# Reading the interface of a minibinder for a DUF7344 protein

The target is a DUF7344 domain-containing protein from Halomicroarcula marina, possibly a single domain of it: MVNHEVIGGRLTDDEVYDLLSHPHRISAIRCLRRQDEAVSFNELAEYIAMEVEPDGDIRNGELIGRIKTQLHHAHLPKLLDAGVVEFSQETDLVRLTAEEELRPFFTEVSRIKVTTQLTAADW

The starting design is an 88-residue minibinder: SNMTEESAKEILSKMSPKEKFPLIIDLAERIFKKLKQLPKKDRKKIMKDAKKKFKAIDDDSDKYMEQLIVIFMILESTLDNAIEELNN

Here is the predicted structure of the unmutated complex.
């Protein structure tokens, strides 16, 4: 136990895999990587909704509301606690802060898109 | 049977997240390839049931990965049977 236990943001492999295990968190990280910049909370929720509920109308208040609730109460806190994102209440912006630590896992993040599509896609 | 599912959960409970993650990827890729072998109507029926199971997983559960793997294993078995029926 272990040189990944961190003051200042480093993660163990198991912590990374746990973060990447949920499709909403994977979608959030994918969005933040793609933008290479900060993304508003609402924009992040809309991106997640498009990936995990592609048949849903993202302007539907019920769908987007559920995604925002889960992001606010479960997923964003978990990402913040792990130190992989920052959130500014002043600007409502979320930013990926652990790009270097996550980089070894991004091939697998890309591959797990298939699991997001399986769980969400209309077949 | 329930014995197979319970045995899988016991084995999975002893695996680390690092060990579970590649299994999830491998299962998902196999399932995706197998879904493509079925007519669209059959795919939709099978995935409708699977989606209900995916949505039933507690988002906050420490056992999210374990539950997902079990659902994928059952889904793959269902697809194998459907493909066998199609070919016979």
């Amino acid at each position: 136990m272990v040189n990944h236990e961190v003051i200042g943001g480093r993660l163990t492999d198991d912590e990374v895999y746990d973060l990447l295990s949920h499709p909403h968190r994977i979608s959030a990280i994918r969005c933040l990587r793609r933008q290479d910049e900060a993304v508003s909370f609402n924009e992040l929720a809309e991106y997640i909704a498009m990936e995990v509920e592609p048949d849903g109308d993202i302007r539907n208040g019920e769908l987007i509301g559920r995604i925002k609730t889960q992001l606010h109460h479960a997923h964003l806190p978990k990402l913040l606690d792990a130190g992989v994102v920052e959130f500014s209440q002043e600007t409502d912006l979320v930013r990926l802060t652990a790009e270097e630590e996550l980089r070894p896992f991004f091939t697998e993040v890309s591959r797990i898109k298939v699991t997001t599509q399986l769980t969400a896609a209309d077949w | 049977s329930n014995m197979t599912e319970e045995s899988a959960k016991e084995i999975l409970s002893k695996m680390s997240p690092k060990e579970k993650f590649p299994l999830i990827i491998d299962l998902a890729e196999r399932i995706f390839k197998k879904l493509k072998q079925l007519p669209k109507k059959d795919r939709k029926k099978i995935m409708k049931d699977a989606k209900k199971k995916f949505k039933a997983i507690d988002d906050d559960s420490d056992k999210y990965m374990e539950q997902l793997i079990v659902i994928f294993m059952i889904l793959e078995s269902t697809l194998d049977n459907a493909i066998e029926e199609l070919n016979n």

The site is mostly helical. Binder helix 2 runs from target D14 and Y17, past R111 and I112, to L118 and the terminal W123. Helix 3 meets the target's C-terminal stretch, while helix 4 and the loop before it lie by target S21, H22 and P23.

None of these binders has been made or assayed, so all structures and outcomes are computed. Each trial mutates the template, meaning the best design so far, and is compared with it.

## Trial 1

What does M47->W/K51->I do in binder helix 3?

Result: Predicted binding is reduced. In the template, M47 rests against target W123 and K51 hydrogen-bonds to the backbone of target A120 and A121. Isoleucine cannot make such side-chain bonds, and tryptophan needs more room, but the variant has no reliable pose to show which matters.

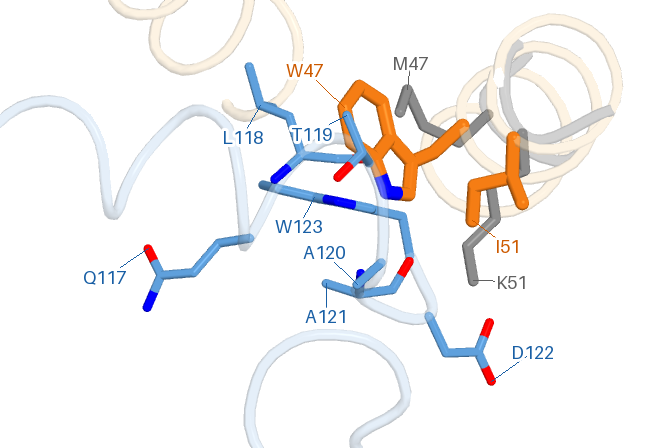
M47->W/K51->I laid onto the template's pose near target A120, A121 and W123, with old side chains gray, new ones orange and target residues blue. Each close-up shows one of several predicted models, with close polar atoms joined by dashes; the description keeps to bonds found in a majority of the models.

## Trial 2

How does F21->L/I25->K fare in binder helix 2?

Result: The variant scores far below the template. F21 lies against target Y17, L20, E108 and I112, and I25 against target R111 and I112. The variant cannot be placed with confidence. A smaller side chain at 21 and a positive charge near R111 may both suit this largely nonpolar patch poorly.

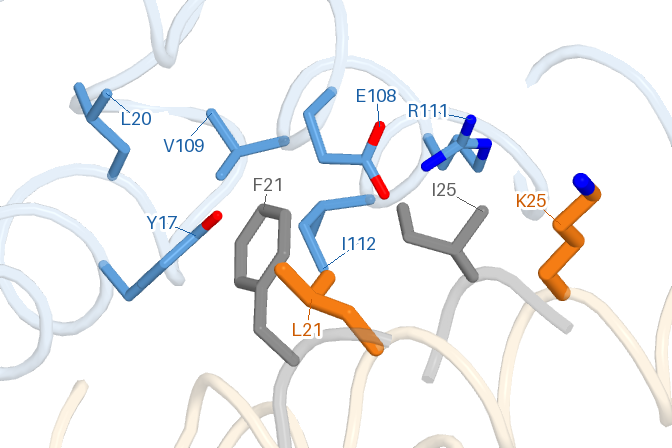
F21->L/I25->K beside target Y17, L20, R111 and I112.

## Trial 3

What follows from F54->W in binder helix 3?

Result: Predicted binding is improved. Both rings contact target T119, but the larger indole may fill the space better. Elsewhere, binder I24 picks up target I112 and T115 and binder E29 reaches V114, while contacts with target D14 are lost. W54 is carried forward.

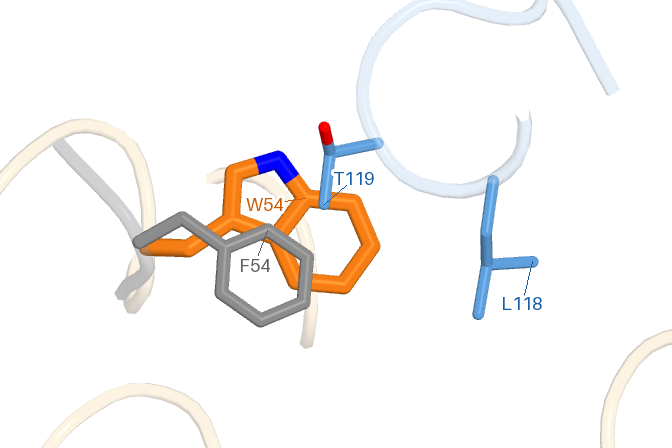
F54->W beside target L118 and T119.

## Trial 4

How does the binder respond to K18->P/W54->F?

Result: It scores below the template. K18 forms a salt bridge with target D13 and leans on Y17, whereas proline only grazes D14. F54 still meets target T119, but undoes the previous gain, so the proline cannot take all the blame.

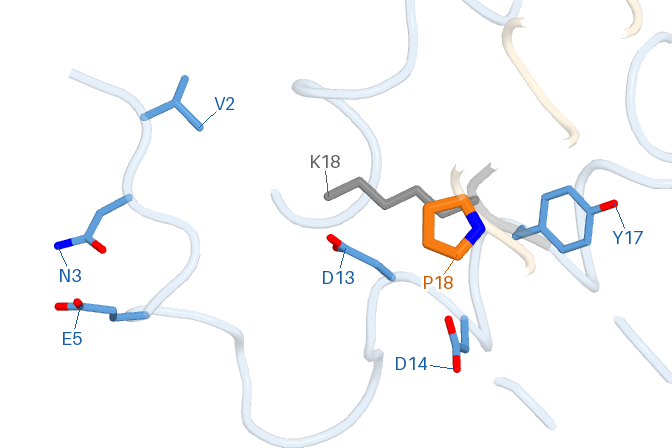
K18->P near target D13, D14 and Y17.

## Trial 5

What is the effect of I25->L/D60->S?

Result: Predicted binding is greatly reduced, with no dependable pose. Binder I25 sits on target R111 and I112, while loop residue D60 only brushes target A74. Branching may matter at position 25, since leucine is equally nonpolar, but the two mutations are not separated.

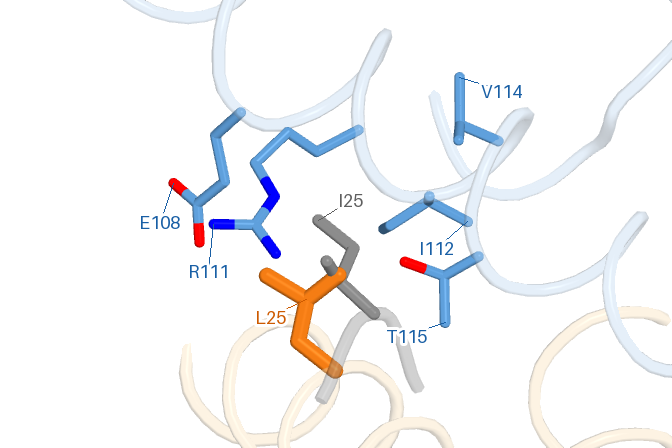
I25->L near target R111 and I112.

## Trial 6

What does K18->Q do by itself?

Result: The design scores below the template. Glutamine stays against target D13 and Y17, but being neutral it gives up the salt bridge to D13. In this template, the charge appears to be useful.

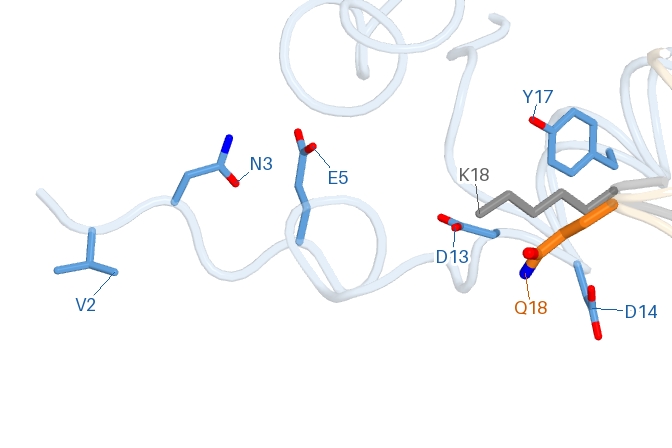
K18->Q beside target D13 and Y17.

## Trial 7

How does I24->Y fare in binder helix 2?

Result: Predicted binding is reduced. Tyrosine touches the same target residues as isoleucine, I112 and T115. Binder F72 loses T115, and binder K18 gains a backbone hydrogen bond to target D14. The ring may crowd its neighbours without finding a new partner.

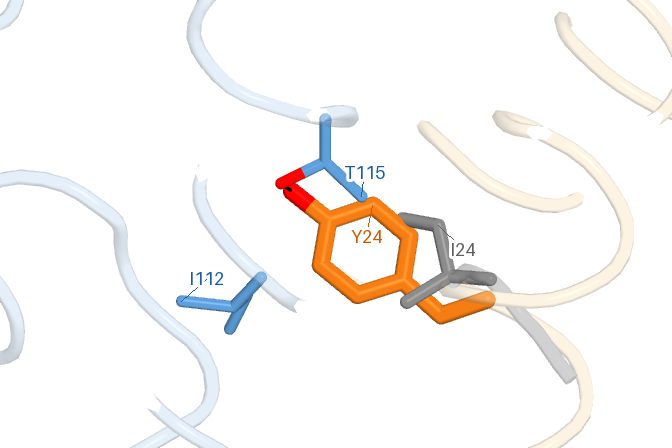
I24->Y against target I112 and T115.

## Trial 8

What happens with S7->E/M65->Q, in binder helices 1 and 4?

Result: This pair scores above the template. M65 simply rests on target S21, while Q65 keeps that contact and adds a hydrogen bond, as suits an amide facing a serine. Position 7 has no lasting target contact either way, so Q65 is the likelier cause, though it is not tested alone. Both mutations are carried forward.

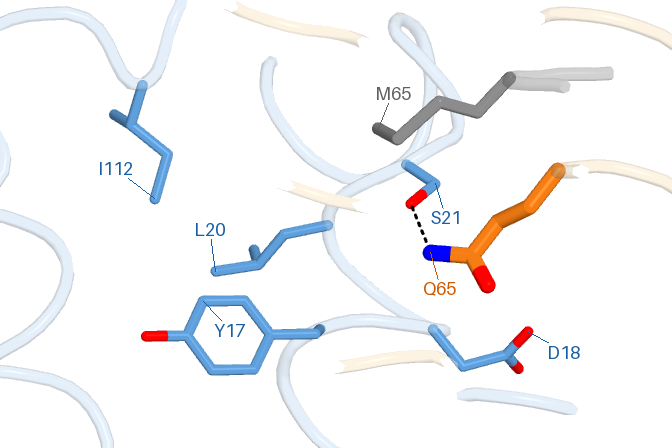
M65->Q near target D18, L20 and S21.

## Trial 9

What does K51->S/W54->V do in binder helix 3?

Result: Predicted binding is sharply reduced. In the current template, W54 spans target P23, T115, L118 and T119, and K51 hydrogen-bonds to the T119 backbone. Valine keeps only T119, and serine scarcely reaches the target. Shortening both side chains probably leaves this region underfilled.

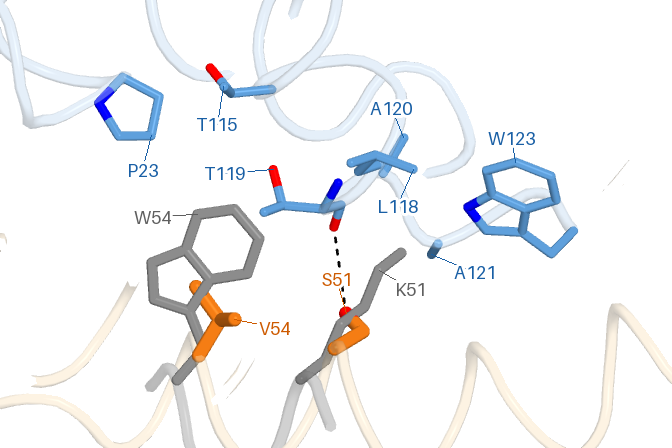
K51->S/W54->V near target P23, T115, L118 and T119.

## Trial 10

How does P17->R fare at the start of binder helix 2?

Result: It scores far below the template. Proline sits against target D14 and D18, and arginine forms salt bridges with both. However, binder K18 loses its salt bridge to target D13 and its backbone hydrogen bond to D14. Exposed charge pairs may not make up for losing a rigid proline that suits a helix start.

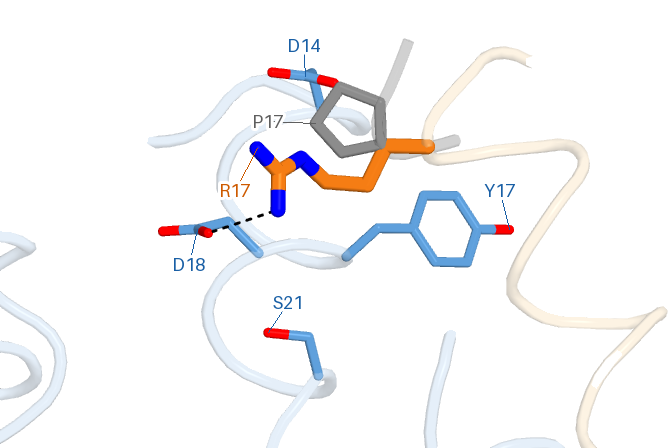
P17->R beside target D14, Y17 and D18.

## Trial 11

What follows from S16->D, in the loop before binder helix 2?

Result: Predicted binding is much reduced, and the pose becomes uncertain. S16 only just touches target D14. Aspartate would put a negative charge beside that acidic residue, so repulsion is a plausible cause.

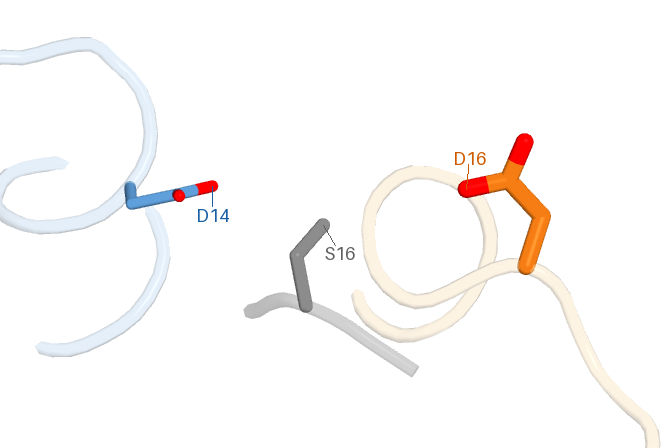
S16->D laid onto the template's pose near target D14.

## Trial 12

How does the binder respond to P17->S/W54->F?

Result: The variant scores far below the template. S17 keeps proline's contacts with target D14 and D18, and adds Y17 and a backbone hydrogen bond to D14. F54 retains only T119 of the target residues under W54, and binder K51 loses T119. Both the smaller ring and the missing proline could contribute.

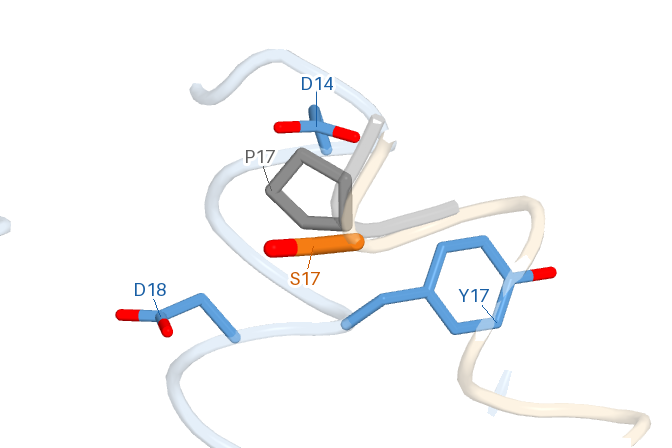
P17->S beside target D14, Y17 and D18.

## Trial 13

What is the effect of K40->F/K44->M in binder helix 3?

Result: Predicted binding is greatly reduced. K40 skims target D122 and W123, whereas F40 settles against W123. M44 keeps the contact K44 has with W123 and adds a hydrogen bond between backbones. These contacts do not explain the drop, though losing two positive charges near the target's acidic end might.

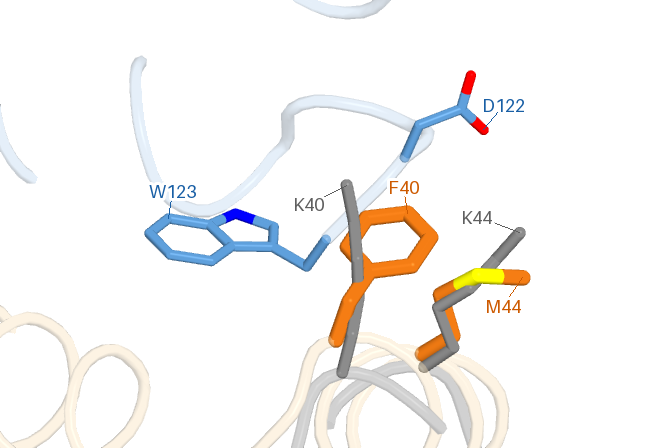
K40->F/K44->M beside target D122 and W123.

## Trial 14

What does E29->D do in binder helix 2?

Result: The design scores below the template. E29 forms a salt bridge with target R111 and lies against V114. Aspartate, one carbon shorter, loses the bridge and hardly touches V114. Binder D26 also loses its bridge to R111. Reach appears to matter as well as charge.

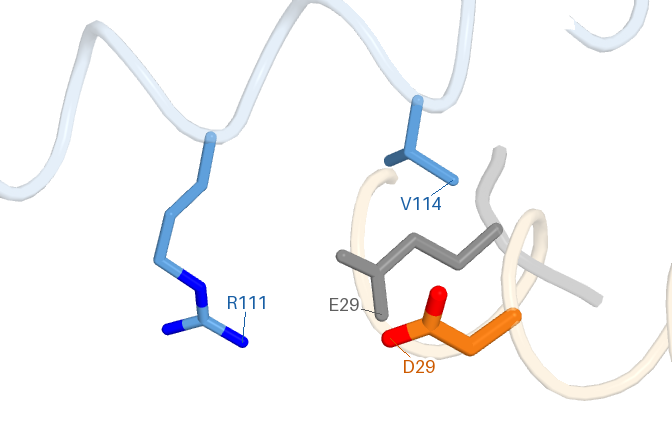
E29->D near target R111 and V114.

## Trial 15

How does L35->N/F72->Y fare, in binder helices 2 and 4?

Result: Predicted binding is heavily reduced, and no trustworthy pose emerges. In the template, L35 contacts target W123 and F72 contacts target L118. Each mutation brings a polar group to a nonpolar contact, which probably carries a cost for shedding water.

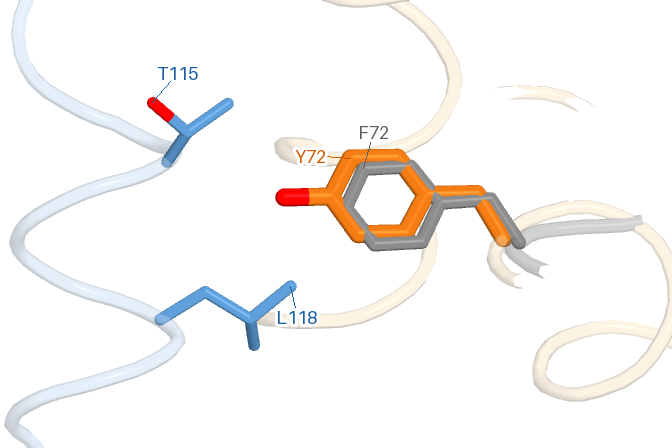
F72->Y laid onto the template's pose near target T115 and L118.

## Trial 16

What happens with I24->R/R43->T?

Result: This pair scores far below the template. Binder I24 only brushes target S21 and T115, while R24 hydrogen-bonds to the backbone of L20 and S21 and lies on I112 and T115. T43 gives up the contact R43 makes with target W123, and binder K44 loses it too. Crowding at 24 or a looser hold on W123 may outweigh the new bonds.

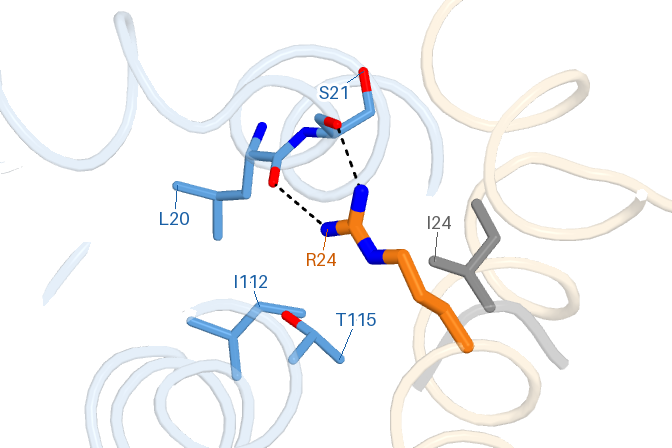
I24->R near target L20, S21, I112 and T115.

## Trial 17

What follows from L35->Q/F72->H?

Result: Predicted binding is reduced. Binder L35 touches target W123 and binder F72 touches target L118, but neither replacement holds a lasting contact. Together with trial 15, this suggests that at least one of these positions needs a nonpolar side chain.

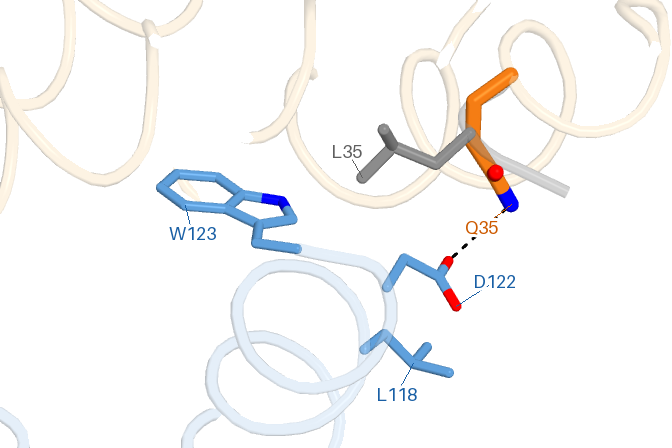
L35->Q near target L118, D122 and W123.

## Trial 18

What does P22->F/F32->I do in binder helix 2?

Result: The variant scores above the template. P22 has no lasting target contact, whereas F22 lies against target Y17 and E108. I32 keeps target L118 and W123, giving up the contact F32 has with Q117. Binder K18 loses its bonds to target D13 and D14. The added ring, or relief of proline strain within the helix, may explain the gain, but neither mutation is tested alone. Both are kept.

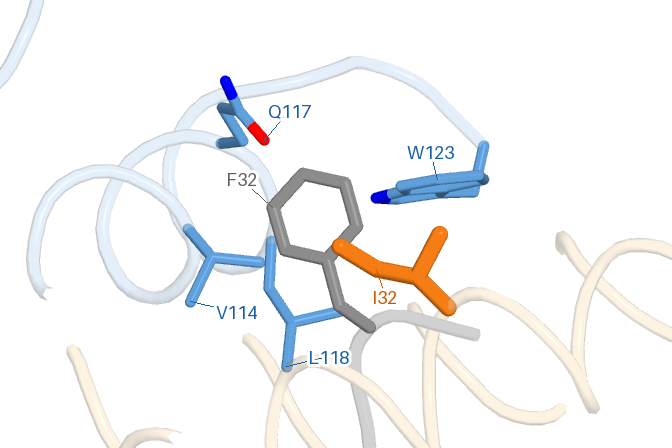
F32->I near target Q117, L118 and W123.

## The final design

The best design overall comes from trial 18 and carries S7->E/P22->F/F32->I/F54->W/M65->Q. It scores far above the starting design, with a confidently predicted interface.

Its sequence is: SNMTEEEAKEILSKMSPKEKFFLIIDLAERIIKKLKQLPKKDRKKIMKDAKKKWKAIDDDSDKYQEQLIVIFMILESTLDNAIEELNN

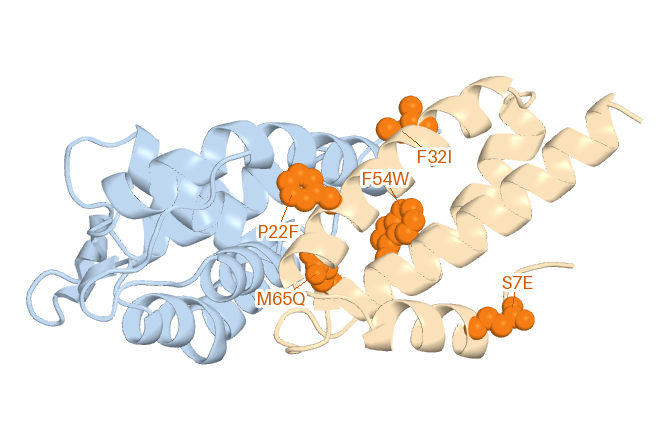
The final complex, with the target pale blue, the binder pale orange and side chains that differ from the start as orange spheres.

## What this target wants

The predictions favor a nonpolar face along binder helix 2. Binder F21, F22 and I25 cover the patch around target Y17 and I112, while I31, I32 and L35, helped by M47 and F72, cover target L118 and W123. A large aromatic is preferred at binder position 54, against target T119, and tryptophan there is the only gain traced to a single mutation.

Polar partners need the right reach. The models favor glutamate at binder 29, joining D26 at target R111, and support glutamine at 65 facing target S21. Binder D59 hydrogen-bonds to target H22 and Q70 but is never varied. Lysine at binder 18 is preferred to glutamine, although the final design does without its salt bridge.

The predictions argue against an acid at binder 16, replacing the proline at 17, bulk at 24, and polar groups on the nonpolar face. They also discourage replacing the basic residues of helix 3 near the target's tail, though those are only changed in pairs. Extra salt bridges or hydrogen bonds do not by themselves guarantee better predicted binding.